A nanobody against lamprey serum albumin

An aspartate near the end of the target chain marked this site, its helix gripped by the starting nanobody's CDR2 loop. The target was an albumin domain of serum albumin SDS-1 from the sea lamprey, Petromyzon marinus, and the surrounding surface was mostly helical, mixing acidic, hydrophobic and threonine side chains. All structures here were predicted, and all binding outcomes were computed from them rather than measured.

Target sequence: REDESFPHLKSRLCGGLNGLGEDAYRSHCVVYYTKRMGVVSLDHVEELANHCLRIVKQCCAEGAADDCLQTELAAVQEQVCTRMSEAKDVPLVGRCCALAGSERHDCFHHAGGVAEGEGAWPHALPVTSPPEYDSVTVCALHATANARLYDTLLWEFSRRYPSASDSHLIALANEFITGLTTCCLVEEEHGACLATLREDFK

Starting nanobody: ELQLVESGGGLVQAGGSLTVSCAASGFTISGFFMHWSRQAPGKERELVATIFLRGSTFYADTVKGRFTISRDNAKNTLYLQMNSLKPEDTAMYYCARVEFYYGLNLYWGQGTQVTVSG

Co-folded model of the target and the binder:
């Protein structure tokens, strides 16, 4: 692993956005931040994922400033270090936040490589089963807050299975939410349908 | 181009049997949640049977024990075997592909009419 120049980083991130599209790119951002900062609330993870998508959209656009990524990424890193104090329990994050300027950026840029052999998550959740949802709550969220329901599932699966690949976690969340919301099409048998889904999922 | 084409509907006597099918093109049915819904005149569309991704099935109480959902992956076709038909089963029957991608996305066929007399 070597230091990556901002032009190379820009090319890689813009390629990812172009290849995945906005919605899939944001889903990868949710998984990315959850895996690295699993003790951080879903509200904070969603905020970071929105910044993740916004920055790449903005900095990959025609006419973006040459230092767009450098400037925007530094702002997000400062937000993590100042507003998300629970993230300090992640040793790599605490270490990077003790640095400033380009040294902090270089530290965060390499964040995924150094800590993996030491258990990248100090608060890894040893969860072995899919999340349980009350049928009334799930179908109400489906009716009123689909994006929040989806982010909740991504966050829950990423916390439970942090060693799984990002693509795997997204596929699991997509599968489970499709089953949950299919069960909401049934008039009065949501609970029985959800029980069948959970058995199919195992 | 994604298409779902239902067929096999018709007129049948009460107590009889009928199989409706749904031919899919533009995608592979084994990779998606699929279901059958029905809509009688003046009523809301209701889910009748669903087959989950790993093959588990769920049926509405009104048809449980009488209807069977199945799929033939080689023919890319979804089936609904309907036995012990009642006049209450008279409806337009729709095949659907279900997916969630930042919201529920339902792809419907045009439907096939089942009419149960008696």
């Amino acid at each position: 692993r070597e230091d990556e120049s901002f032009p190379h980083l820009k090319s890689r991130l813009c390629g990812g956005l172009n290849g995945l599209g906005e919605d899939a790119y944001r889903s990868h951002c949710v998984v990315y931040y959850t895996k690295r900062m699993g003790v951080v609330s879903l509200d904070h993870v969603e905020e970071l994922a929105n910044h993740c998508l916004r920055i790449v959209k903005q900095c990959c656009a025609e006419g973006a400033a040459d230092d767009c990524l450098q400037t925007e990424l530094a702002a997000v890193q400062e937000q993590v270090c100042t507003r998300m104090s629970e993230a300090k329990d992640v040793p790599l994050v605490g270490r990077c936040c003790a640095l400033a300027g380009s040294e902090r950026h270089d530290c965060f840029h390499h964040a995924g490589g150094v800590a993996e052999g030491e258990g990248a998550w100090p608060h890894a959740l040893p969860v072995t089963s899919p999340p349980e949802y009350d049928s009334v709550t799930v179908c109400a969220l489906h009716a009123t807050a689909n994006a929040r329901l989806y982010d909740t599932l991504l966050w829950e699966f990423s916390r439970r299975y942090p060693s799984a690949s990002d693509s795997h976690l997204i596929a699991l969340a997509n599968e489970f939410i499709t089953g949950l919301t299919t069960c909401c099409l049934v008039e009065e048998e949501h609970g029985a349908c959800l029980a069948t889904l959970r058995e199919d999922f195992k | 181009e994604l298409q779902l084409v239902e067929s096999g509907g018709g007129l049948v006597q009460a107590g009889g049997s009928l199989t409706v099918s749904c031919a899919a093109s533009g995608f592979t049915i084994s990779g998606f949640f699929m279901h059958w819904s029905r809509q009688a005149p003046g009523k809301e569309r209701e889910l009748v049977a669903t087959i989950f991704l790993r093959g588990s099935t769920f049926y509405a109480d009104t048809v449980k024990g009488r209807f069977t959902i199945s799929r033939d992956n080689a023919k890319n076709t979804l089936y609904l075997q309907m036995n012990s038909l009642k006049p209450e089963d008279t409806a337009m029957y729709y095949c659907a592909r279900v997916e969630f991608y930042y919201g529920l996305n339902l792809y419907w066929g045009q439907g096939t009419q089942v009419t149960v007399s008696g």

Residues are numbered sequentially along each chain, without an antibody numbering scheme. Each mutant was made from, and compared with, the best nanobody so far, called the baseline.

Mutant 1. Arg54Trp replaced a CDR2 arginine that formed a salt bridge with target Glu175 and met target Asp200 through packing and a backbone hydrogen bond. The mutant was predicted to bind worse, and it could not be placed reliably on the target. A bulky, neutral indole was probably a poor substitute for a positive charge between acidic side chains.

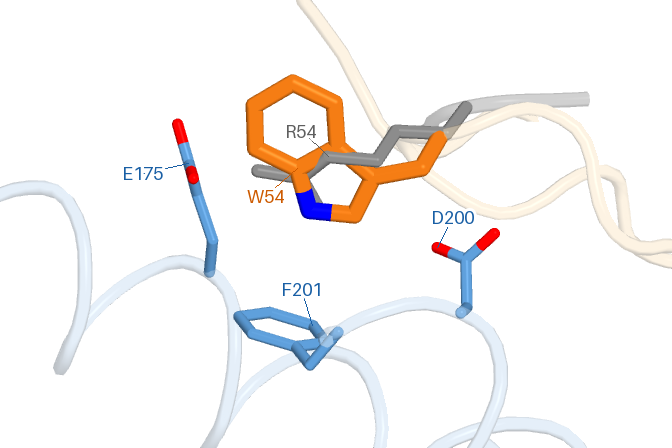
Arg54Trp, with the old side chain in gray, the new one in orange, and target Glu175, Asp200 and Phe201 in blue. These views use one predicted model apiece and draw its polar contacts as dashes; the text goes by what most predictions agree on, which may be fewer bonds.

Mutant 2. Leu104Tyr enlarged a CDR3 residue that only grazed target His142 and Thr181. The mutation was predicted to be tolerated, without benefit, and was not kept. The tyrosine packed against both residues, and binder Leu106 reached target Leu185, but binder Gly55 lost its backbone hydrogen bond to target Asp200. Gains and losses across the interface may have cancelled.

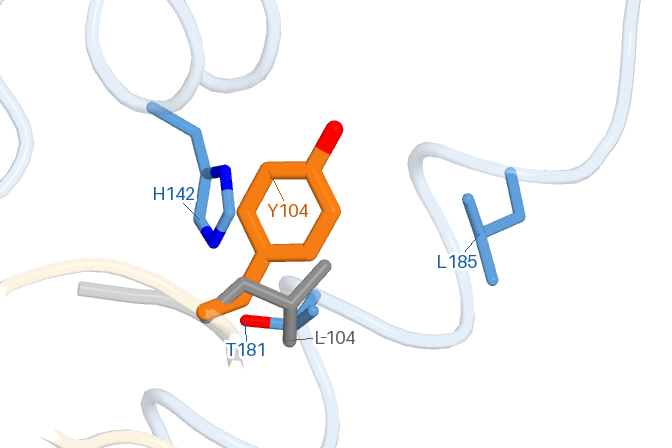
Leu104Tyr beside target His142, Thr181 and Leu185.

Mutant 3. Phe58Met exchanged a CDR2 ring that lay against target Val186, Glu189, Ala192 and Cys193 for a flexible chain. The modelled interaction got weaker, and no dependable arrangement of the complex emerged. Since methionine is also hydrophobic, this largely nonpolar patch may have favored the breadth and rigidity of the ring.

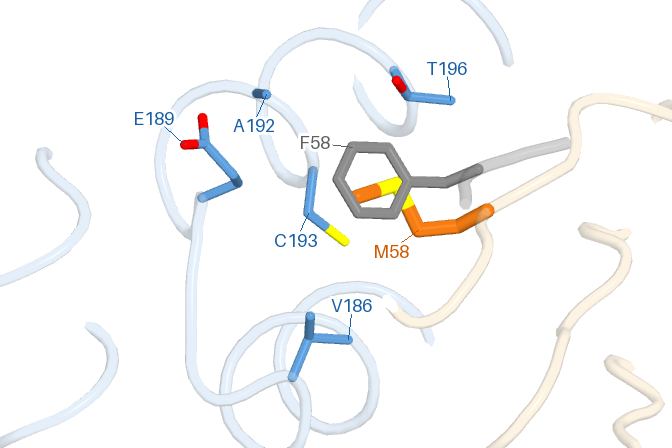
Phe58Met with target Val186, Glu189, Ala192 and Cys193.

Mutant 4. Tyr102Phe removed the hydroxyl from a CDR3 tyrosine that rested on target Asp23 and hydrogen-bonded to its backbone. This was expected to hurt, though with some doubt, and the baseline stood. The model was too uncertain to show new contacts. A wholly nonpolar side chain may have been ill suited to a spot beside an aspartate.

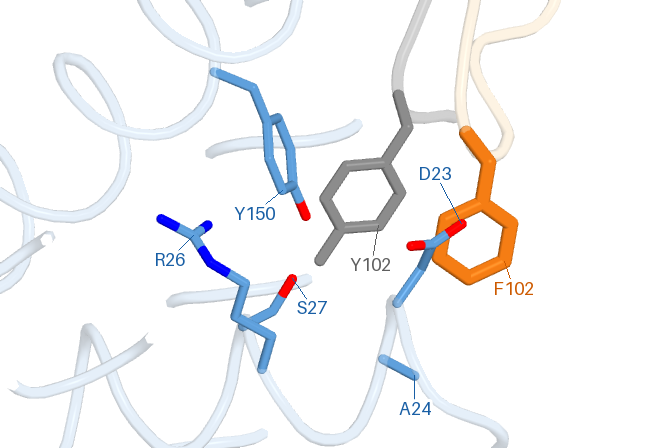
Tyr102Phe near target Asp23, Ala24, Arg26 and Ser27.

Mutant 5. Phe100Tyr added a hydroxyl to a CDR3 ring that sat among target Asn146, Tyr150, Ile177 and Thr178. The mutant was predicted to bind more tightly and became the baseline. The ring kept those neighbors, while the tyrosine hydrogen-bonded to both the side chain and backbone of Asn146. Binder Leu104 and Leu106 also settled against target Leu185. The gain plausibly came from satisfying the polar edge of this pocket while preserving the aromatic packing.

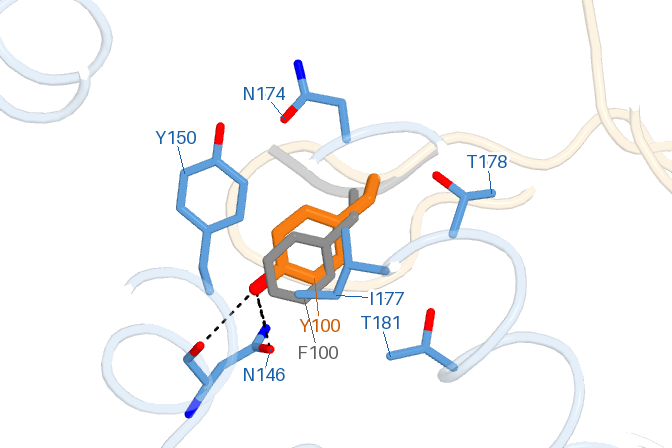
Phe100Tyr among target Asn146, Tyr150, Ile177 and Thr178.

Mutant 6. Gly31Asn in CDR1 was paired with Glu99Trp in CDR3. The glycine had no lasting contact with the target, and the glutamate only brushed target Thr178. Predicted binding was essentially unchanged, so the pair was dropped. Asn31 found no steady partner and Trp99 still scarcely reached Thr178, although contacts shifted elsewhere. The large indole apparently had little target surface within reach to bury.

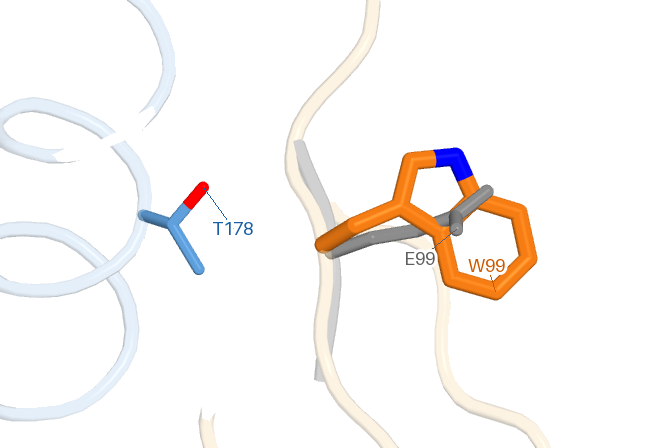
Glu99Trp next to target Thr178.

Mutant 7. Arg54Asn put a short, neutral amide in place of the CDR2 arginine that spanned target Glu175 and Asp200. The mutant was predicted to bind far worse, and its position on the target was unresolved. Asparagine can form hydrogen bonds but cannot make a salt bridge, which suggested that polarity alone could not replace arginine's charge and reach.

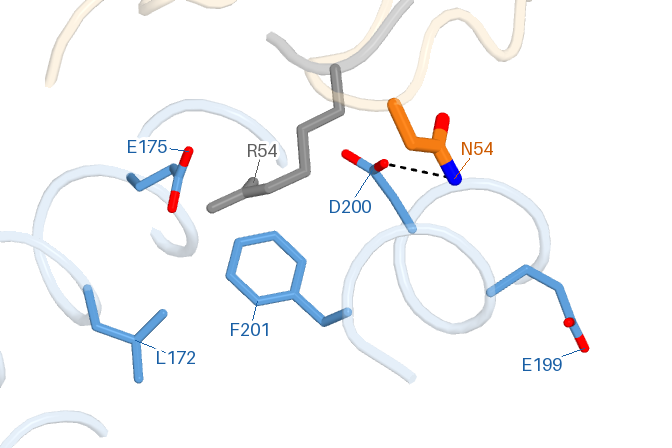
Arg54Asn with target Leu172, Glu175, Glu199 and Asp200.

Mutant 8. Phe33Tyr added a hydroxyl to the CDR1 ring lying over target Glu175, Thr178 and Gly179. It was expected to help slightly and was carried forward. The tyrosine retained that packing and gained a hydrogen bond to the backbone of Glu175. As at binder position 100, a ring already in place seemed to profit from a nearby polar partner.

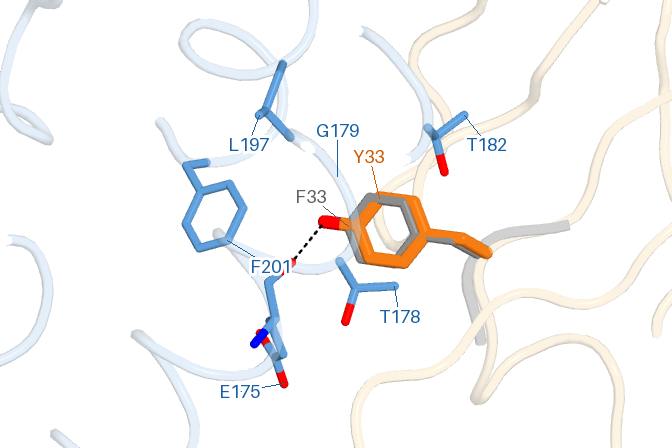
Phe33Tyr against target Glu175, Thr178, Gly179 and Leu197.

Mutant 9. Phe58Met and Tyr59Met changed adjacent CDR2 residues. The phenylalanine now covered target Val186, Ala192, Cys193 and Thr196, whereas the tyrosine had no consistent target contact. Together they were predicted to be damaging. Met58 touched target Glu189, Ala192 and Cys193 but gave up Val186 and Thr196, and Met59 remained uninvolved. Binder Leu47 also left Val186, while binder Lys64 gained a salt bridge to Glu189. Poorer hydrophobic coverage was a likely cause, consistent with Phe58Met alone, though Tyr59Met may have contributed.

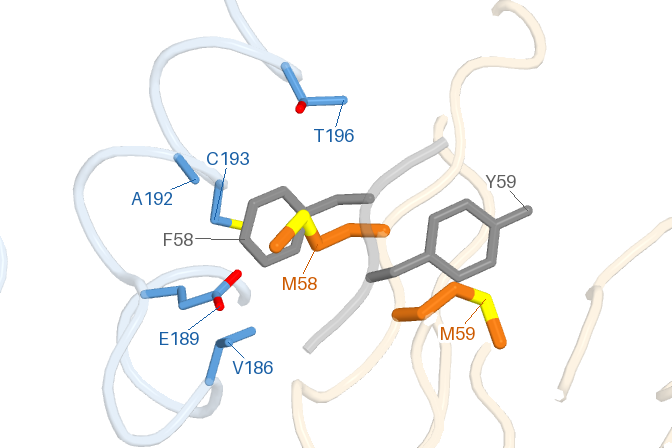
Phe58Met and Tyr59Met with target Val186, Glu189, Ala192, Cys193 and Thr196.

Mutant 10. Phe32Tyr altered a CDR1 residue with no steady target partner, and Ser56Arg replaced a CDR2 serine that hydrogen-bonded to target Asp200. The modelled interaction stayed about as strong, and neither mutation was kept. Tyr32 stayed out of the interface. Arg56 lost the serine's side-chain hydrogen bond but kept the backbone one and lay along target Thr196, Glu199 and Asp200. It formed no salt bridge, but its broader packing may have offset the loss.

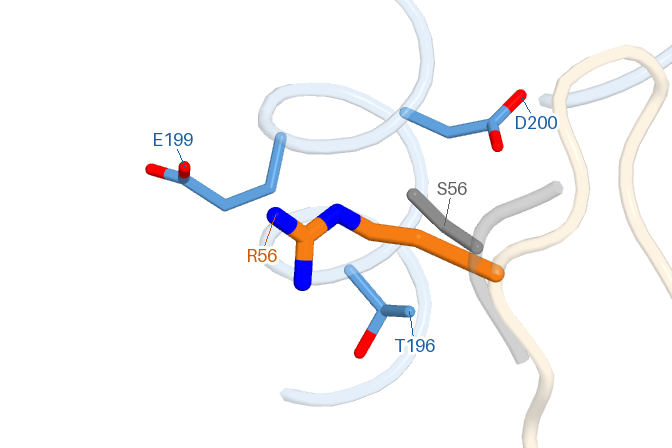
Ser56Arg alongside target Thr196, Glu199 and Asp200.

Mutant 11. Arg54Met and Glu99Leu neutralized the CDR2 arginine paired with target Glu175 and the CDR3 glutamate that skimmed target Thr178. This mutant was predicted to bind far more weakly, with no trustworthy model of its contacts. Methionine offers much of arginine's length without its charge, so the missing salt bridge was the natural suspect, but Glu99Leu was not tested separately.

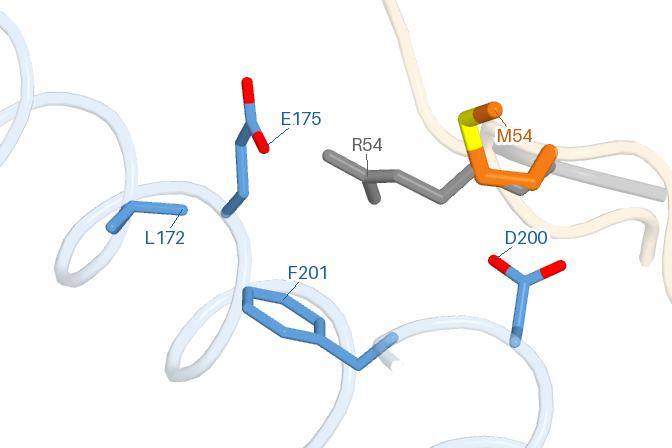
Arg54Met near target Leu172, Glu175, Asp200 and Phe201.

Mutant 12. Leu53Lys and Phe58Ala both fell in CDR2, where the leucine leaned on target Glu175 and the phenylalanine on target Val186, Ala192, Cys193 and Thr196. The combination was expected to hurt severely, and the nanobody found no convincing placement. Cutting the ring back to a methyl group probably uncovered the hydrophobic patch, although the lysine's share of the effect could not be separated.

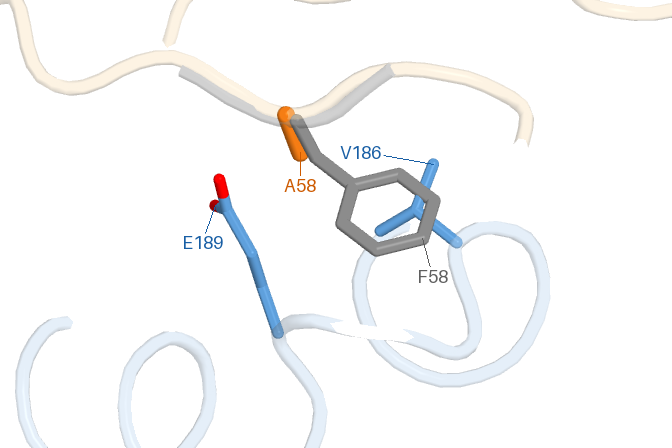
Phe58Ala with target Val186 and Glu189, the old binder superimposed on the new pose.

Mutant 13. Gly31Asn, at the CDR1 position lacking a steady target contact, came with Val98Ala, which trimmed a CDR3 valine resting on target Thr178. The pair was predicted to be slightly advantageous, and both entered the baseline. Asn31 again had no regular partner, Ala98 only grazed target Thr178 and Thr182, and binder Tyr100 gained packing against target Thr181. A smaller residue may have let CDR3 settle, but the contacts offered little explanation and neither mutation could be credited alone.

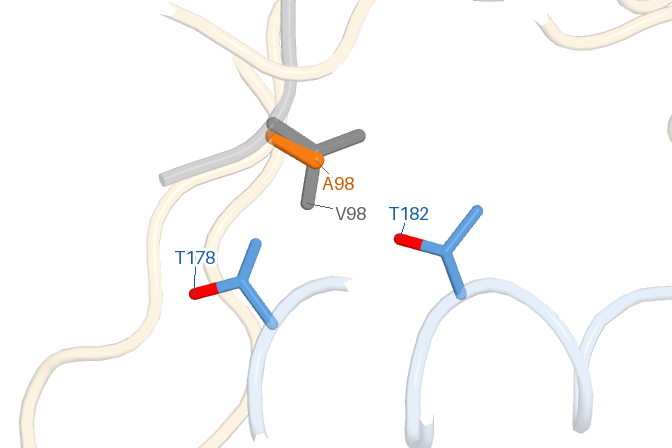
Val98Ala beside target Thr178 and Thr182.

Mutant 14. Tyr100Leu replaced the CDR3 tyrosine that hydrogen-bonded to target Asn146 and nestled against target Tyr150, Ile177, Thr178 and Thr181. The modelled interaction got much weaker. Leucine kept only the packing with Thr178, and the losses spread: binder Tyr102 let go of target Asp23, and binder Leu53 lost a backbone hydrogen bond to target Asp200. A shorter aliphatic side chain apparently could neither fill the pocket nor reach its polar edge.

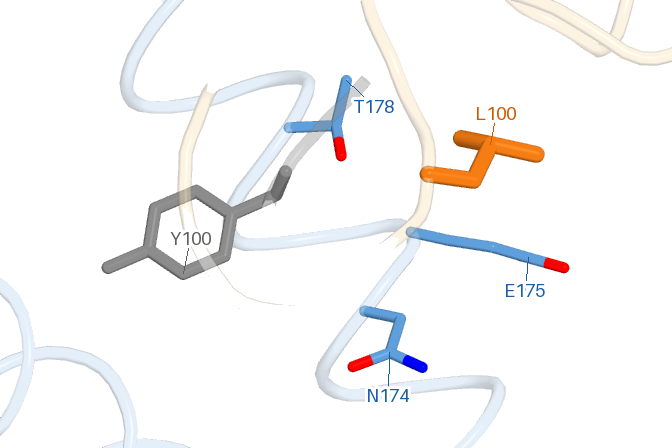
Tyr100Leu with target Asn174, Glu175 and Thr178, the old binder overlaid on the new pose.

Mutant 15. Leu106Met changed a CDR3 leucine in contact with target Leu185. It was predicted to be tolerated but no better, and the baseline was retained. Methionine made the same contact, suggesting that either hydrophobic chain would serve. Elsewhere, binder Tyr102 gained hydrogen bonds to the backbone of target Asp23 and Ala24, while the losses included binder Tyr100's bond to the side chain of target Asn146.

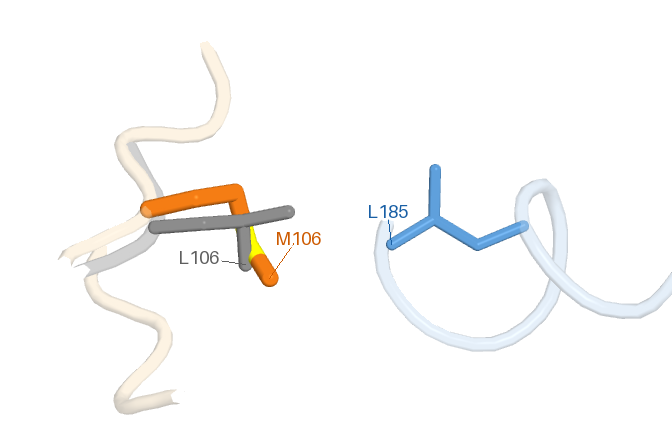
Leu106Met against target Leu185.

Mutant 16. Phe52Tyr and Arg54Asn were combined in CDR2. The phenylalanine was seated against target Cys183, Thr196, Leu197 and Asp200, and the arginine bridged to target Glu175. The mutant was predicted to bind much worse, and it docked differently. Tyr52 hydrogen-bonded to the backbone of target Gly15 and Gly16 and touched target Leu20, while Asn54 made a backbone hydrogen bond to target Ser167. Arg54Asn alone had been similarly costly in the predictions and could explain this result, leaving the effect of Phe52Tyr unknown.

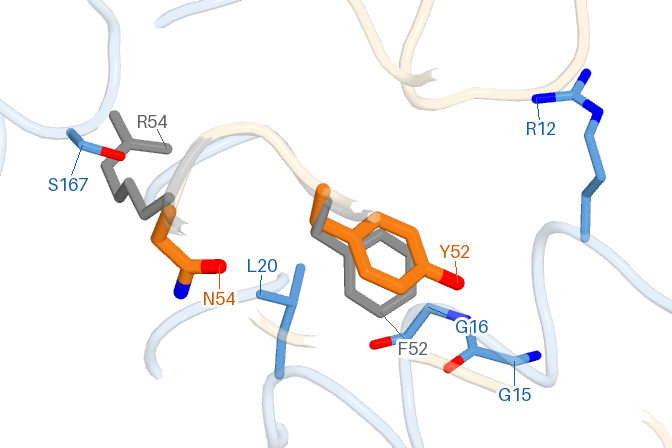
Phe52Tyr and Arg54Asn with target Gly15, Gly16, Leu20 and Ser167, the old binder superimposed on the new pose.

Mutant 17. Tyr102Asn shortened the CDR3 residue that lay against target Asp23 and hydrogen-bonded to it. Predicted binding held about level, and the mutation was not adopted. Asn102 hardly reached Asp23, so the tyrosine's contact seemed dispensable. Set beside the probable cost of phenylalanine, this hinted that polarity mattered more here than a ring. Binder Asp61 also moved away from the like charge of target Glu189, which may have compensated.

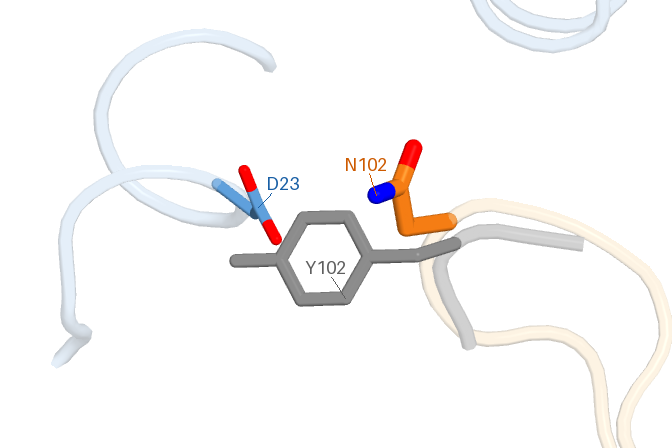
Tyr102Asn next to target Asp23.

Mutant 18. Leu53His and Thr57Gln were both in CDR2. The leucine touched target Glu175 and made a backbone hydrogen bond to target Asp200, while the threonine just brushed target Thr196. The pair was expected neither to help nor to hurt and was set aside. His53 still met Glu175 but lacked the backbone bond, and Gln57 remained marginal. Binder Arg54 gained a salt bridge to Asp200, perhaps balanced by lost packing at target Cys183 and Leu185.

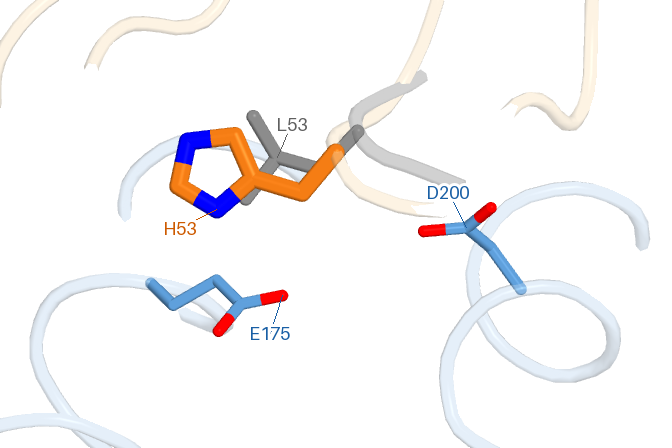
Leu53His with target Glu175 and Asp200.

The best design overall was mutant 13, carrying Gly31Asn, Phe33Tyr, Val98Ala and Phe100Tyr. It was predicted to bind far better than the starting nanobody, with moderate confidence in the modelled interface.

Final nanobody: ELQLVESGGGLVQAGGSLTVSCAASGFTISNFYMHWSRQAPGKERELVATIFLRGSTFYADTVKGRFTISRDNAKNTLYLQMNSLKPEDTAMYYCARAEYYYGLNLYWGQGTQVTVSG

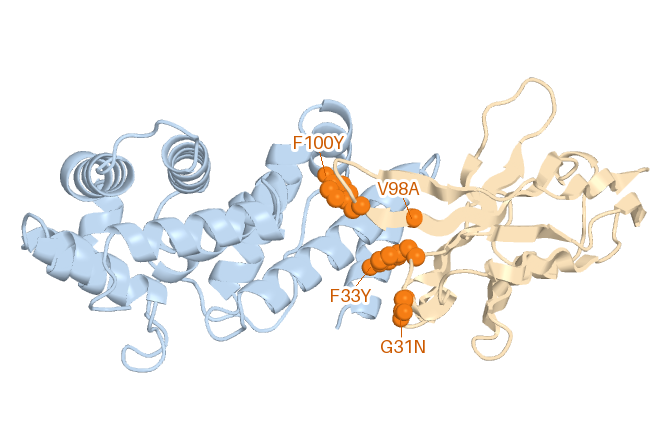
The final complex, with the target in pale blue, the binder in pale orange and the side chains that differ from the start as orange spheres.

The predictions favored a binder anchored by Arg54, Phe58 and Tyr100. Position 54 appeared to need a long, positive side chain for target Glu175 and Asp200, and position 58 an aromatic ring over target Val186, Ala192 and Cys193. Position 100 did best with tyrosine, whose ring met target Tyr150, Ile177 and Thr178 while its hydroxyl reached target Asn146. Tyrosine at binder position 33 added a smaller predicted gain. Around these, binder Phe52 covered target Thr196 and Leu197, backbone hydrogen bonds tied CDR2 to target Asp200, and binder Leu47, Leu104 and Leu106 gathered on target Leu185.

The changes to avoid, by these predictions, were neutral residues at binder position 54, loss of the ring at 58 or 100, and probably a purely nonpolar residue at 102. Larger side chains at marginal positions such as 57, 99 and 104 brought no net gain in the mutants that carried them. The computed preference was to preserve the salt bridge and the aromatic packing, and to add a hydroxyl where a well-seated ring had a polar partner within reach.